Mutating a nanobody against a metallo-beta-lactamase domain protein

Our target is a metallo-beta-lactamase domain-containing protein, with this sequence: MRLTQEGQLLQLTWLPRLFPVNCYLVEEKEGLTLIDAAMSFSVQGILDTAAKLNKPINRIILTHAHGDHVGALDELKQRLPSAQVYISERDAALLRGDRSLREGEPQTPIKGSVPTKITTVPDILLQEGDAVGSLTAIATPGHTPGSMSFLDERTGALIAGDALQTFRRTAVAGTVVPFFPFPAMATWNKASALESAVKLLKLSPKVLAVGHGNLLHAPIEHMKYAVEQAEQLQKKAGN

Our binder is a nanobody, and it starts out as: QVQLQESGGGLVQPGGSLRLSCAASGTTFGDFFIGWYRQAPGKERELVASIVFGILKYYAESVEGRFTISRDNVKNTLYLQMNSLKPEDTAMYYCRDEEIESWGQGTQVTVSS

Computed backbone of the complex, before any changes:
């Protein structure tokens, strides 16, 4: 496990050289907010890190319901029974193993590893604009239908889950990156992902924190490049 | 009921080799994340090796270059080839598919002079 700190944001990374899987601890005044739960083997690393920060994890937020973001969830909830669990209403369906599409959304198939045995029931179903401590929830559908991003209003840190990735290079969900194609292959809808990335770019974040890859400080030019590449590739596919 | 059955452990001298096997019954191994874990007495269970998305292979630093993970999709079996064994490799070894979510009884590996 690798630790990378940017102010009050701490990135926890497993498998950093081949398949970087991130979760985050956001330090608040009286506790920690965990964002994503990584893999089933991530439980002890998360708990040990929280102990070093000498604050309780009182919130667990899920950006989306893929297996590499919820793997430690059930065990963490058992060890932290008072921690409140947050996910979008739409991805709460995926968390229950419901891969069905809804009327009114793009009818492309849901991809990636959707869990089938998670027993934790979310305490709070997030909507656009909801506040969670210092974080503002932002709907960013594309990688999954109910993917969420979170802006820390104190710092301008944007925790985008898999709306973008930064391993090998910065890319919008659904854009294939040489030597790391897996987030693109797990993306539900490329057009929705591009629209969400444009939305995130307009927030002018000071830090970009993603599910796969390193933290980016001052990420605007990297995000602009990623958006432009996705626009060009999707325009060529449409022509 | 889904079951994982580990086998191939035993007592071996330092520098020796073992091949562990893990058979799944009631389901098939997926492609998401499949791994070997070990637990030494008084320690937490740790990831030793994994296959991610069916093609990416990961090894813990302590075993890199000595252990090889592989799978046989026809036999629905996961393998761990363990070479140049050290006393520090003494542990109970478990296989796991992150989508199956169950643990077997494991197979004991003991490396002693």
């Amino acid at each position: 496990m690798r630790l990378t700190q940017e102010g009050q944001l701490l990135q926890l990374t497993w498998l950093p050289r081949l398949f970087p899987v991130n979760c985050y601890l956001v330090e608040e005044k009286e506790g920690l907010t965990l964002i994503d739960a990584a893999m089933s083997f991530s439980v002890q690393g998360i708990l040990d890190t929280a102990a070093k920060l000498n604050k309780p994890i009182n919130r667990i937020i899920l950006t989306h319901a893929h297996g590499d973001h919820v793997g430690a969830l059930d065990e963490l909830k058992q060890r932290l029974p008072s921690a409140q669990v947050y996910i979008s209403e739409r991805d709460a369906a995926l968390l229950r193993g419901d891969r069905s599409l809804r009327e009114g959304e793009p009818q492309t198939p849901i991809k990636g590893s959707v869990p089938t045995k998670i027993t934790t029931v979310p305490d709070i179903l997030l909507q656009e604009g909801d506040a969670v401590g210092s974080l503002t929830a932002i709907a960013t559908p594309g990688h999954t239908p109910g993917s969420m991003s979170f802006l820390d209003e104190r710092t301008g840190a944007l925790i985008a889950g898999d709306a973008l990735q930064t391993f090998r290079r910065t890319a919008v969900a659904g854009t294939v990156v040489p030597f790391f194609p897996f987030p693109a292959m797990a993306t539900w809808n490329k057009a929705s992902a591009l629209e969400s990335a444009v939305k995130l770019l307009k927030l002018s974040p000071k830090v970009l924190a993603v599910g796969h890859g390193n933290l980016l400080h001052a990420p605007i030019e990297h995000m602009k490049y990623a958006v432009e590449q996705a626009e060009q590739l999707q325009k060529k596919a449409g022509n | 009921q889904v079951q994982l059955q580990e086998s191939g452990g035993g007592l071996v001298q330092p520098g020796g080799s073992l091949r562990l096997s893990c058979a799944a019954s009631g389901t098939t191994f997926g492609d998401f994340f499949i791994g070997w874990y070990r637990q030494a007495p008084g320690k937490e269970r740790e990831l030793v090796a994994s296959i991610v998305f069916g093609i990416l292979k990961y090894y813990a630093e302590s075993v890199e270059g000595r252990f090889t993970i592989s799978r046989d999709n026809v036999k629905n079996t996961l393998y761990l080839q363990m070479n140049s064994l050290k006393p520090e490799d003494t542990a109970m070894y478990y296989c796991r598919d992150e989508e199956i979510e169950s643990w077997g009884q494991g197979t004991q590996v003991t490396v002693s002079s």

Residues are numbered sequentially along each chain, without an antibody numbering scheme. No experiment stands behind what follows: structures and outcomes alike are computed predictions.

Let's look at the site. The target offers a greasy surface formed by L15, L18, F19 and M39 in loops and by F41 and F182 in helices. Its polar side includes S40, D68, S113 and K117.

The binder's CDR1 sets F32 against the target's M39, G67, D68 and S113, and F33 against L15, M39 and F41. Framework residues Y37 and L47 also meet target F41. In CDR2, V52, F53, L56 and Y58 spread across the target's L15, L18, F19 and F182. From CDR3, E98, E99 and the backbone of I100 hydrogen-bond to target S40, S113 and K117, respectively. Each variant is made from, and compared with, the working design, meaning the best one up to that point.

Variant 1. We assess I55V with R96K, and the binder is predicted to fall far short of the working design. Binder I55, in CDR2, has no stable partner, while R96, in CDR3, only grazes target S40. The mutated binder cannot be placed reliably, and this pair alone doesn't tell us which mutation is responsible.

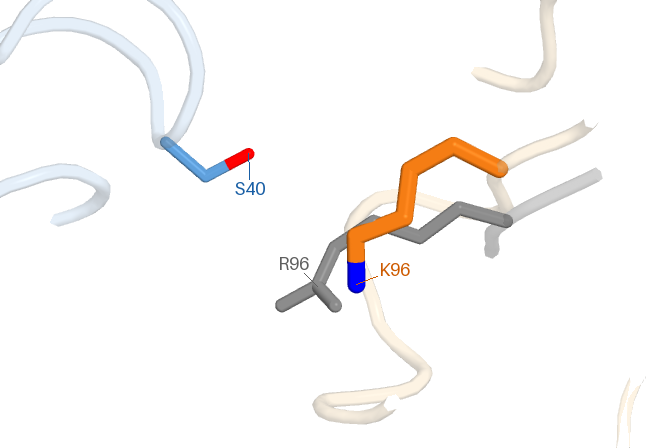
R96K near target S40, with the old side chain gray, the new one orange and target residues blue. Throughout, dashed lines are the polar contacts of just the one model drawn; the text follows the consensus of the predictions, so the two can differ.

Variant 2. What R96K does by itself to predicted binding is reduce it sharply. Again there is no trustworthy pose, so this mutation is enough to account for the previous result. Lysine keeps the charge but lacks arginine's flat guanidinium group, with its several hydrogen-bond donors. That group may help organize the binder's loop; the faint contact with target S40 explains little.

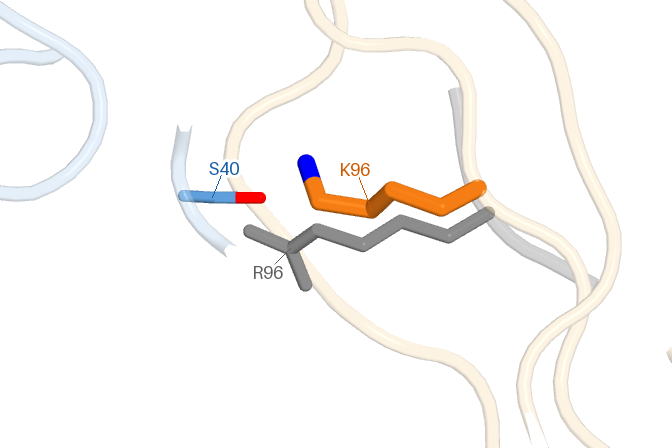
R96K beside target S40.

Variant 3. As for F53N in CDR2, the model has it binding about as tightly as the working design. The binder's phenylalanine lies against target F19 and F182, whereas the smaller, polar asparagine keeps only F182. Elsewhere, binder E64 gains a salt bridge to target R17, which may offset the loss. We keep phenylalanine.

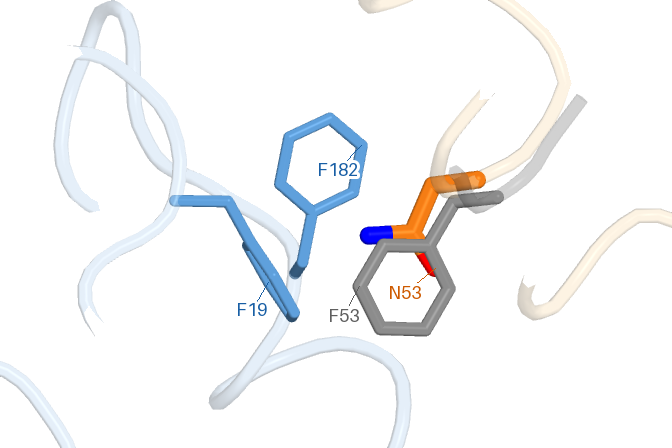
F53N with target F19 and F182.

Variant 4. Judged against the working design, E101D in CDR3 confers weaker predicted binding. The binder's glutamate rests against target K117, and with aspartate the pose becomes uncertain. The charge is the same, so perhaps the shorter side chain reaches that lysine less well.

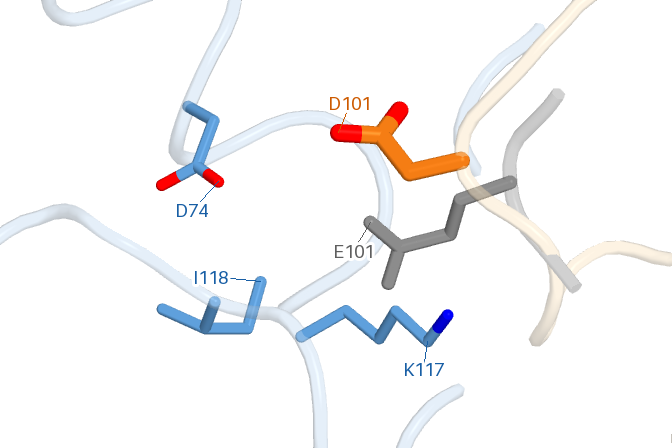
E101D among target D74, K117 and I118.

Variant 5. Here is the binder carrying F53Y, which is predicted to outperform the working design. Tyrosine touches the same target rings, F19 and F182. It preserves the aromatic face and adds a hydroxyl, which might suit a partly exposed position, though no new contact explains the gain. Y53 joins the working design.

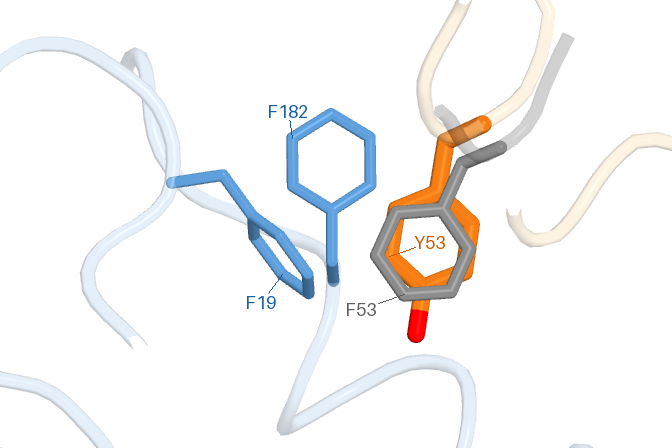
F53Y alongside target F19 and F182.

Variant 6. In the E99D variant, predicted recognition of the target is essentially unchanged. This CDR3 glutamate both leans on target S113 and hydrogen-bonds to it, and aspartate retains the hydrogen bond. Either length of acid seems to serve, and E99 stays.

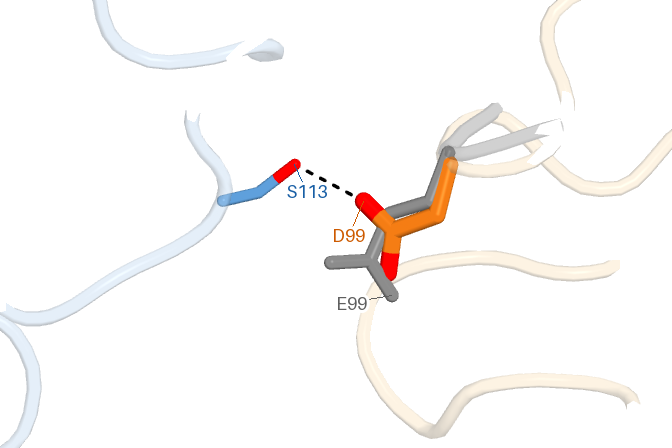
E99D next to target S113.

Variant 7. We assess F33P with L56I, and in the prediction the binder greatly underperforms the working design. Binder F33 covers target L15, M39 and F41, and L56 touches F182; the variant finds no dependable pose. Proline removes the aromatic ring and constrains the backbone, while isoleucine moves a branch closer to the main chain. Either could contribute.

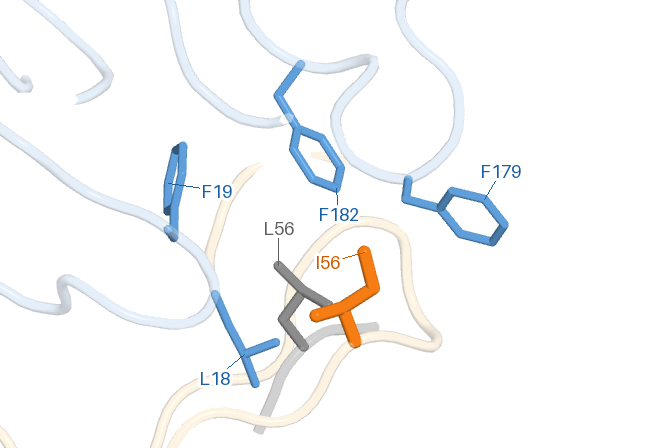
L56I amid target L18, F19, F179 and F182.

Variant 8. The effect of F33S with Y53R on computed binding is a large reduction. The binder gives up one ring against target L15, M39 and F41, and another against F19 and F182, and its placement becomes unreliable. A small polar group and a charged one plausibly make poor partners for these oily surfaces, but we can't separate their effects.

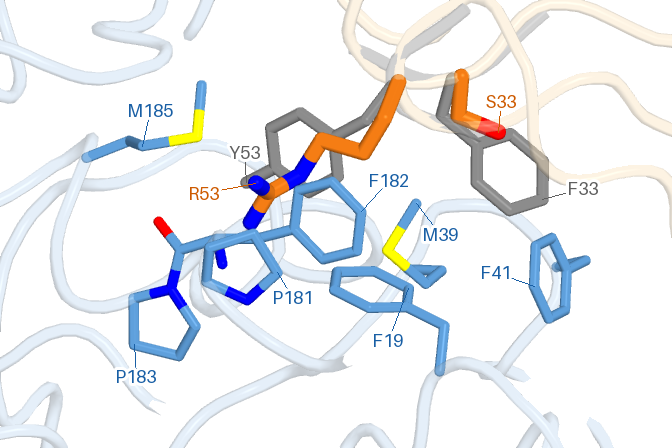
Y53R and F33S laid onto the earlier design's pose, with target F19, M39, F41 and F182 among the residues drawn.

Variant 9. With F33L, the binder is expected to hold the target more loosely. Leucine still meets target M39 and F41 but no longer reaches L15. This time the position is tested alone, and the result suggests that hydrophobicity isn't enough: the breadth of the ring probably matters too.

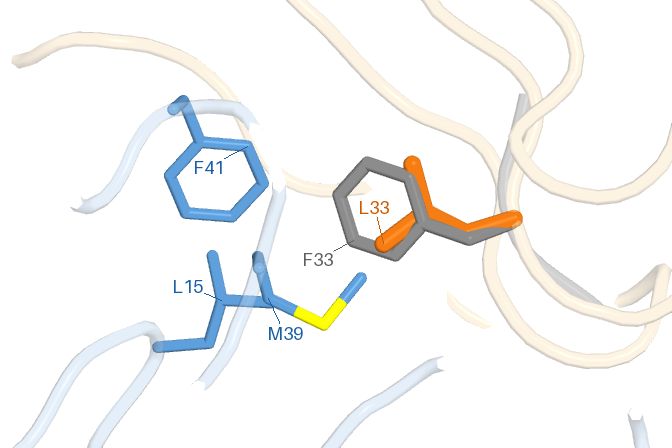
F33L against target L15, M39 and F41.

Variant 10. Relative to the working design, Y53F with E98Q greatly diminishes predicted binding. Binder E98 lies against target M39 and hydrogen-bonds to S40, and the variant has no convincing pose. Y53F merely restores the starting residue, which did dock against target F19 and F182, so suspicion falls on E98Q. Its neutral amide may be a poor substitute for the carboxylate, although it isn't tested alone.

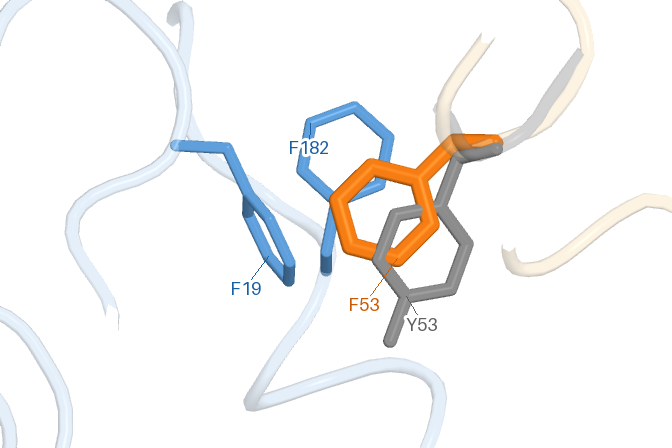
Y53F laid onto the earlier design's pose, near target F19 and F182.

Variant 11. Now the binder carries Y53F and I55G, and it trails the working design in modelled binding. Phenylalanine keeps target F19 and F182, but glycine gives up the contact that I55 makes with F182 in the working design. Binder F32 trades target G67 for F19, E99 loses its hydrogen bond to S113, and E101 gains one to T116. Undoing F53Y could explain the decline by itself, so glycine's share is unclear.

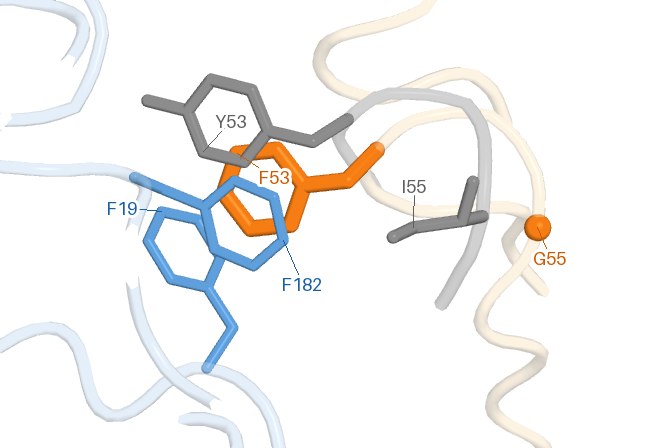
Y53F and I55G with target F19 and F182.

Variant 12. In the Y53L variant, computed recognition is far poorer. Leucine still touches target F19 and F182, but binder I55 and L56 both come away from F182, and F32 leaves G67. A new hydrogen bond from binder E101 to target T116 doesn't make up for it. Since asparagine was tolerated earlier, the missing ring can't be the whole story; leucine's shape may unsettle its neighbors in the loop.

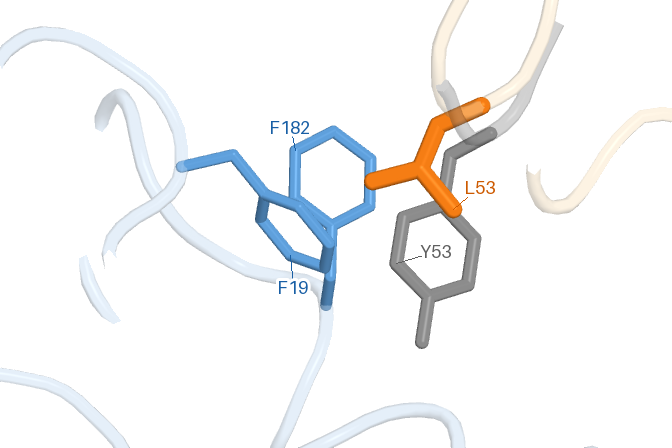
Y53L beside target F19 and F182.

Variant 13. We assess F32S with E98P, and the binder is predicted to do far worse than the working design. Binder F32 spans target M39, G67, D68 and S113, while E98 engages M39 and S40. Serine is too small to cover the same area, and proline has no side-chain group for hydrogen bonding. No reliable pose emerges, and either mutation could be the cause.

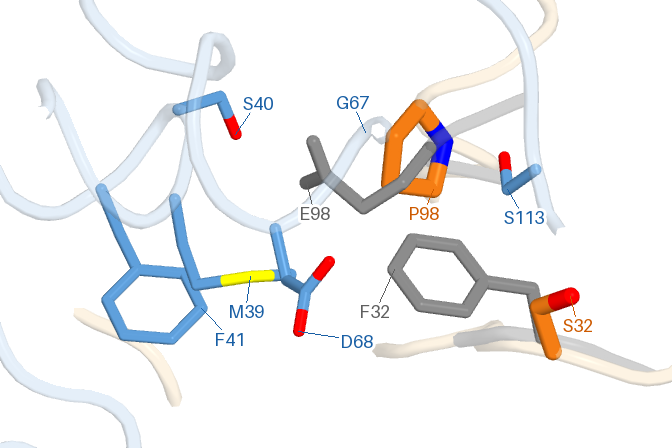
F32S and E98P laid onto the earlier design's pose, with target M39, S40, F41, G67, D68 and S113.

Variant 14. What Y58L in CDR2 does to predicted binding is improve it. Tyrosine touches target L15, while leucine nestles against both L15 and L18, suggesting that an aliphatic side chain fits these leucines better. Binder E64 also gains a salt bridge to target R17. There are apparent costs: binder E44 approaches the like-charged target D48, E99 sits less closely on S113, and E101 loses hydrogen bonds to the backbone of T116 and K117. We carry L58 forward with Y53.

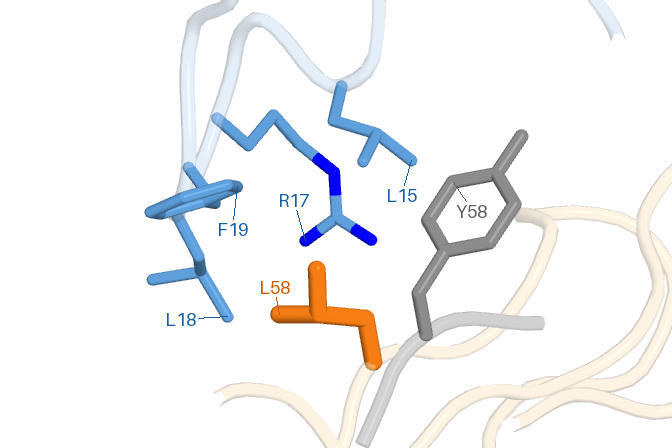
Y58L among target L15, R17, L18 and F19.

Variant 15. Turning to I55V with E101R, the binder is predicted to grip the target far more tightly. Valine keeps isoleucine's contact with target F182. Binder E101 sits near target D74, acid against acid; arginine removes that repulsion, still lies along K117 and hydrogen-bonds to the backbone of G71. Binder R96 also forms a hydrogen bond to target S40. The charge reversal is the likelier explanation, but neither mutation is tested alone, and both are kept.

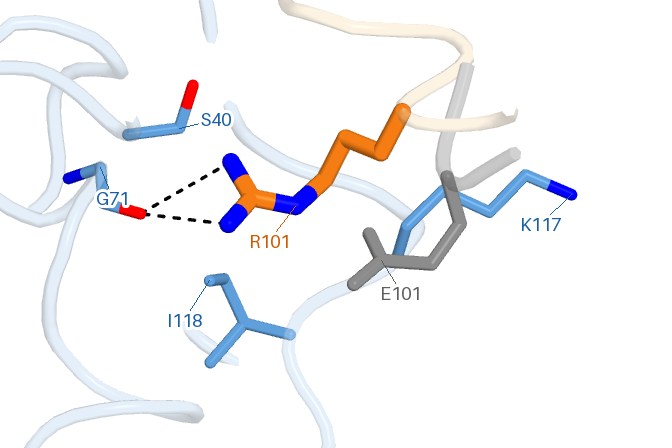
E101R with target S40, G71, K117 and I118.

That gives us the best design overall, carrying F53Y, I55V, Y58L and E101R. It is predicted to bind far better than the start, with a confidently modelled interface, and its sequence is: QVQLQESGGGLVQPGGSLRLSCAASGTTFGDFFIGWYRQAPGKERELVASIVYGVLKLYAESVEGRFTISRDNVKNTLYLQMNSLKPEDTAMYYCRDEEIRSWGQGTQVTVSS

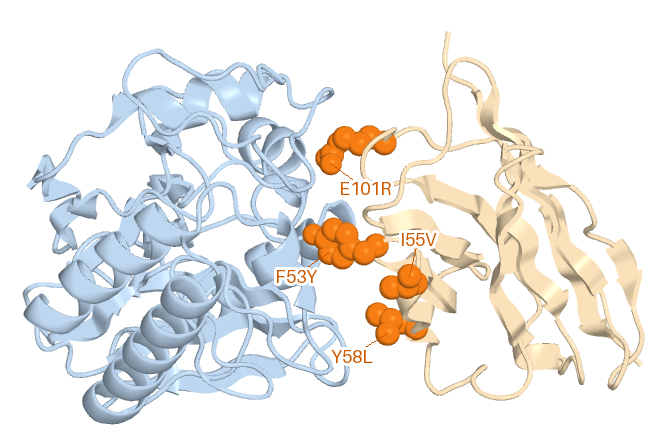
The whole final complex, with the target pale blue, the binder pale orange and the side chains that differ from the start as orange spheres.

So what does this target want? The predictions favor broad hydrophobic coverage. That means phenylalanine at binder position 33, across target L15, M39 and F41, and tyrosine at 53, against F19 and F182. It also means leucine at 58, against target L15 and L18. Binder F32, V55 and L56 extend the coverage, though their individual contributions are untested.

In CDR3, the predictions favor arginine at 96 and, less certainly, glutamate at 98, both facing target S40. Either acid serves at 99, opposite target S113. At 101, arginine, tested only alongside V55, appears to suit the surface around target G71 and D74.

They disfavor leucine at binder positions 33 and 53, lysine at 96 and aspartate at 101, as well as the combinations that put serine or proline in place of the CDR1 rings. Even a substitution that preserves charge or hydrophobicity can be costly in these models.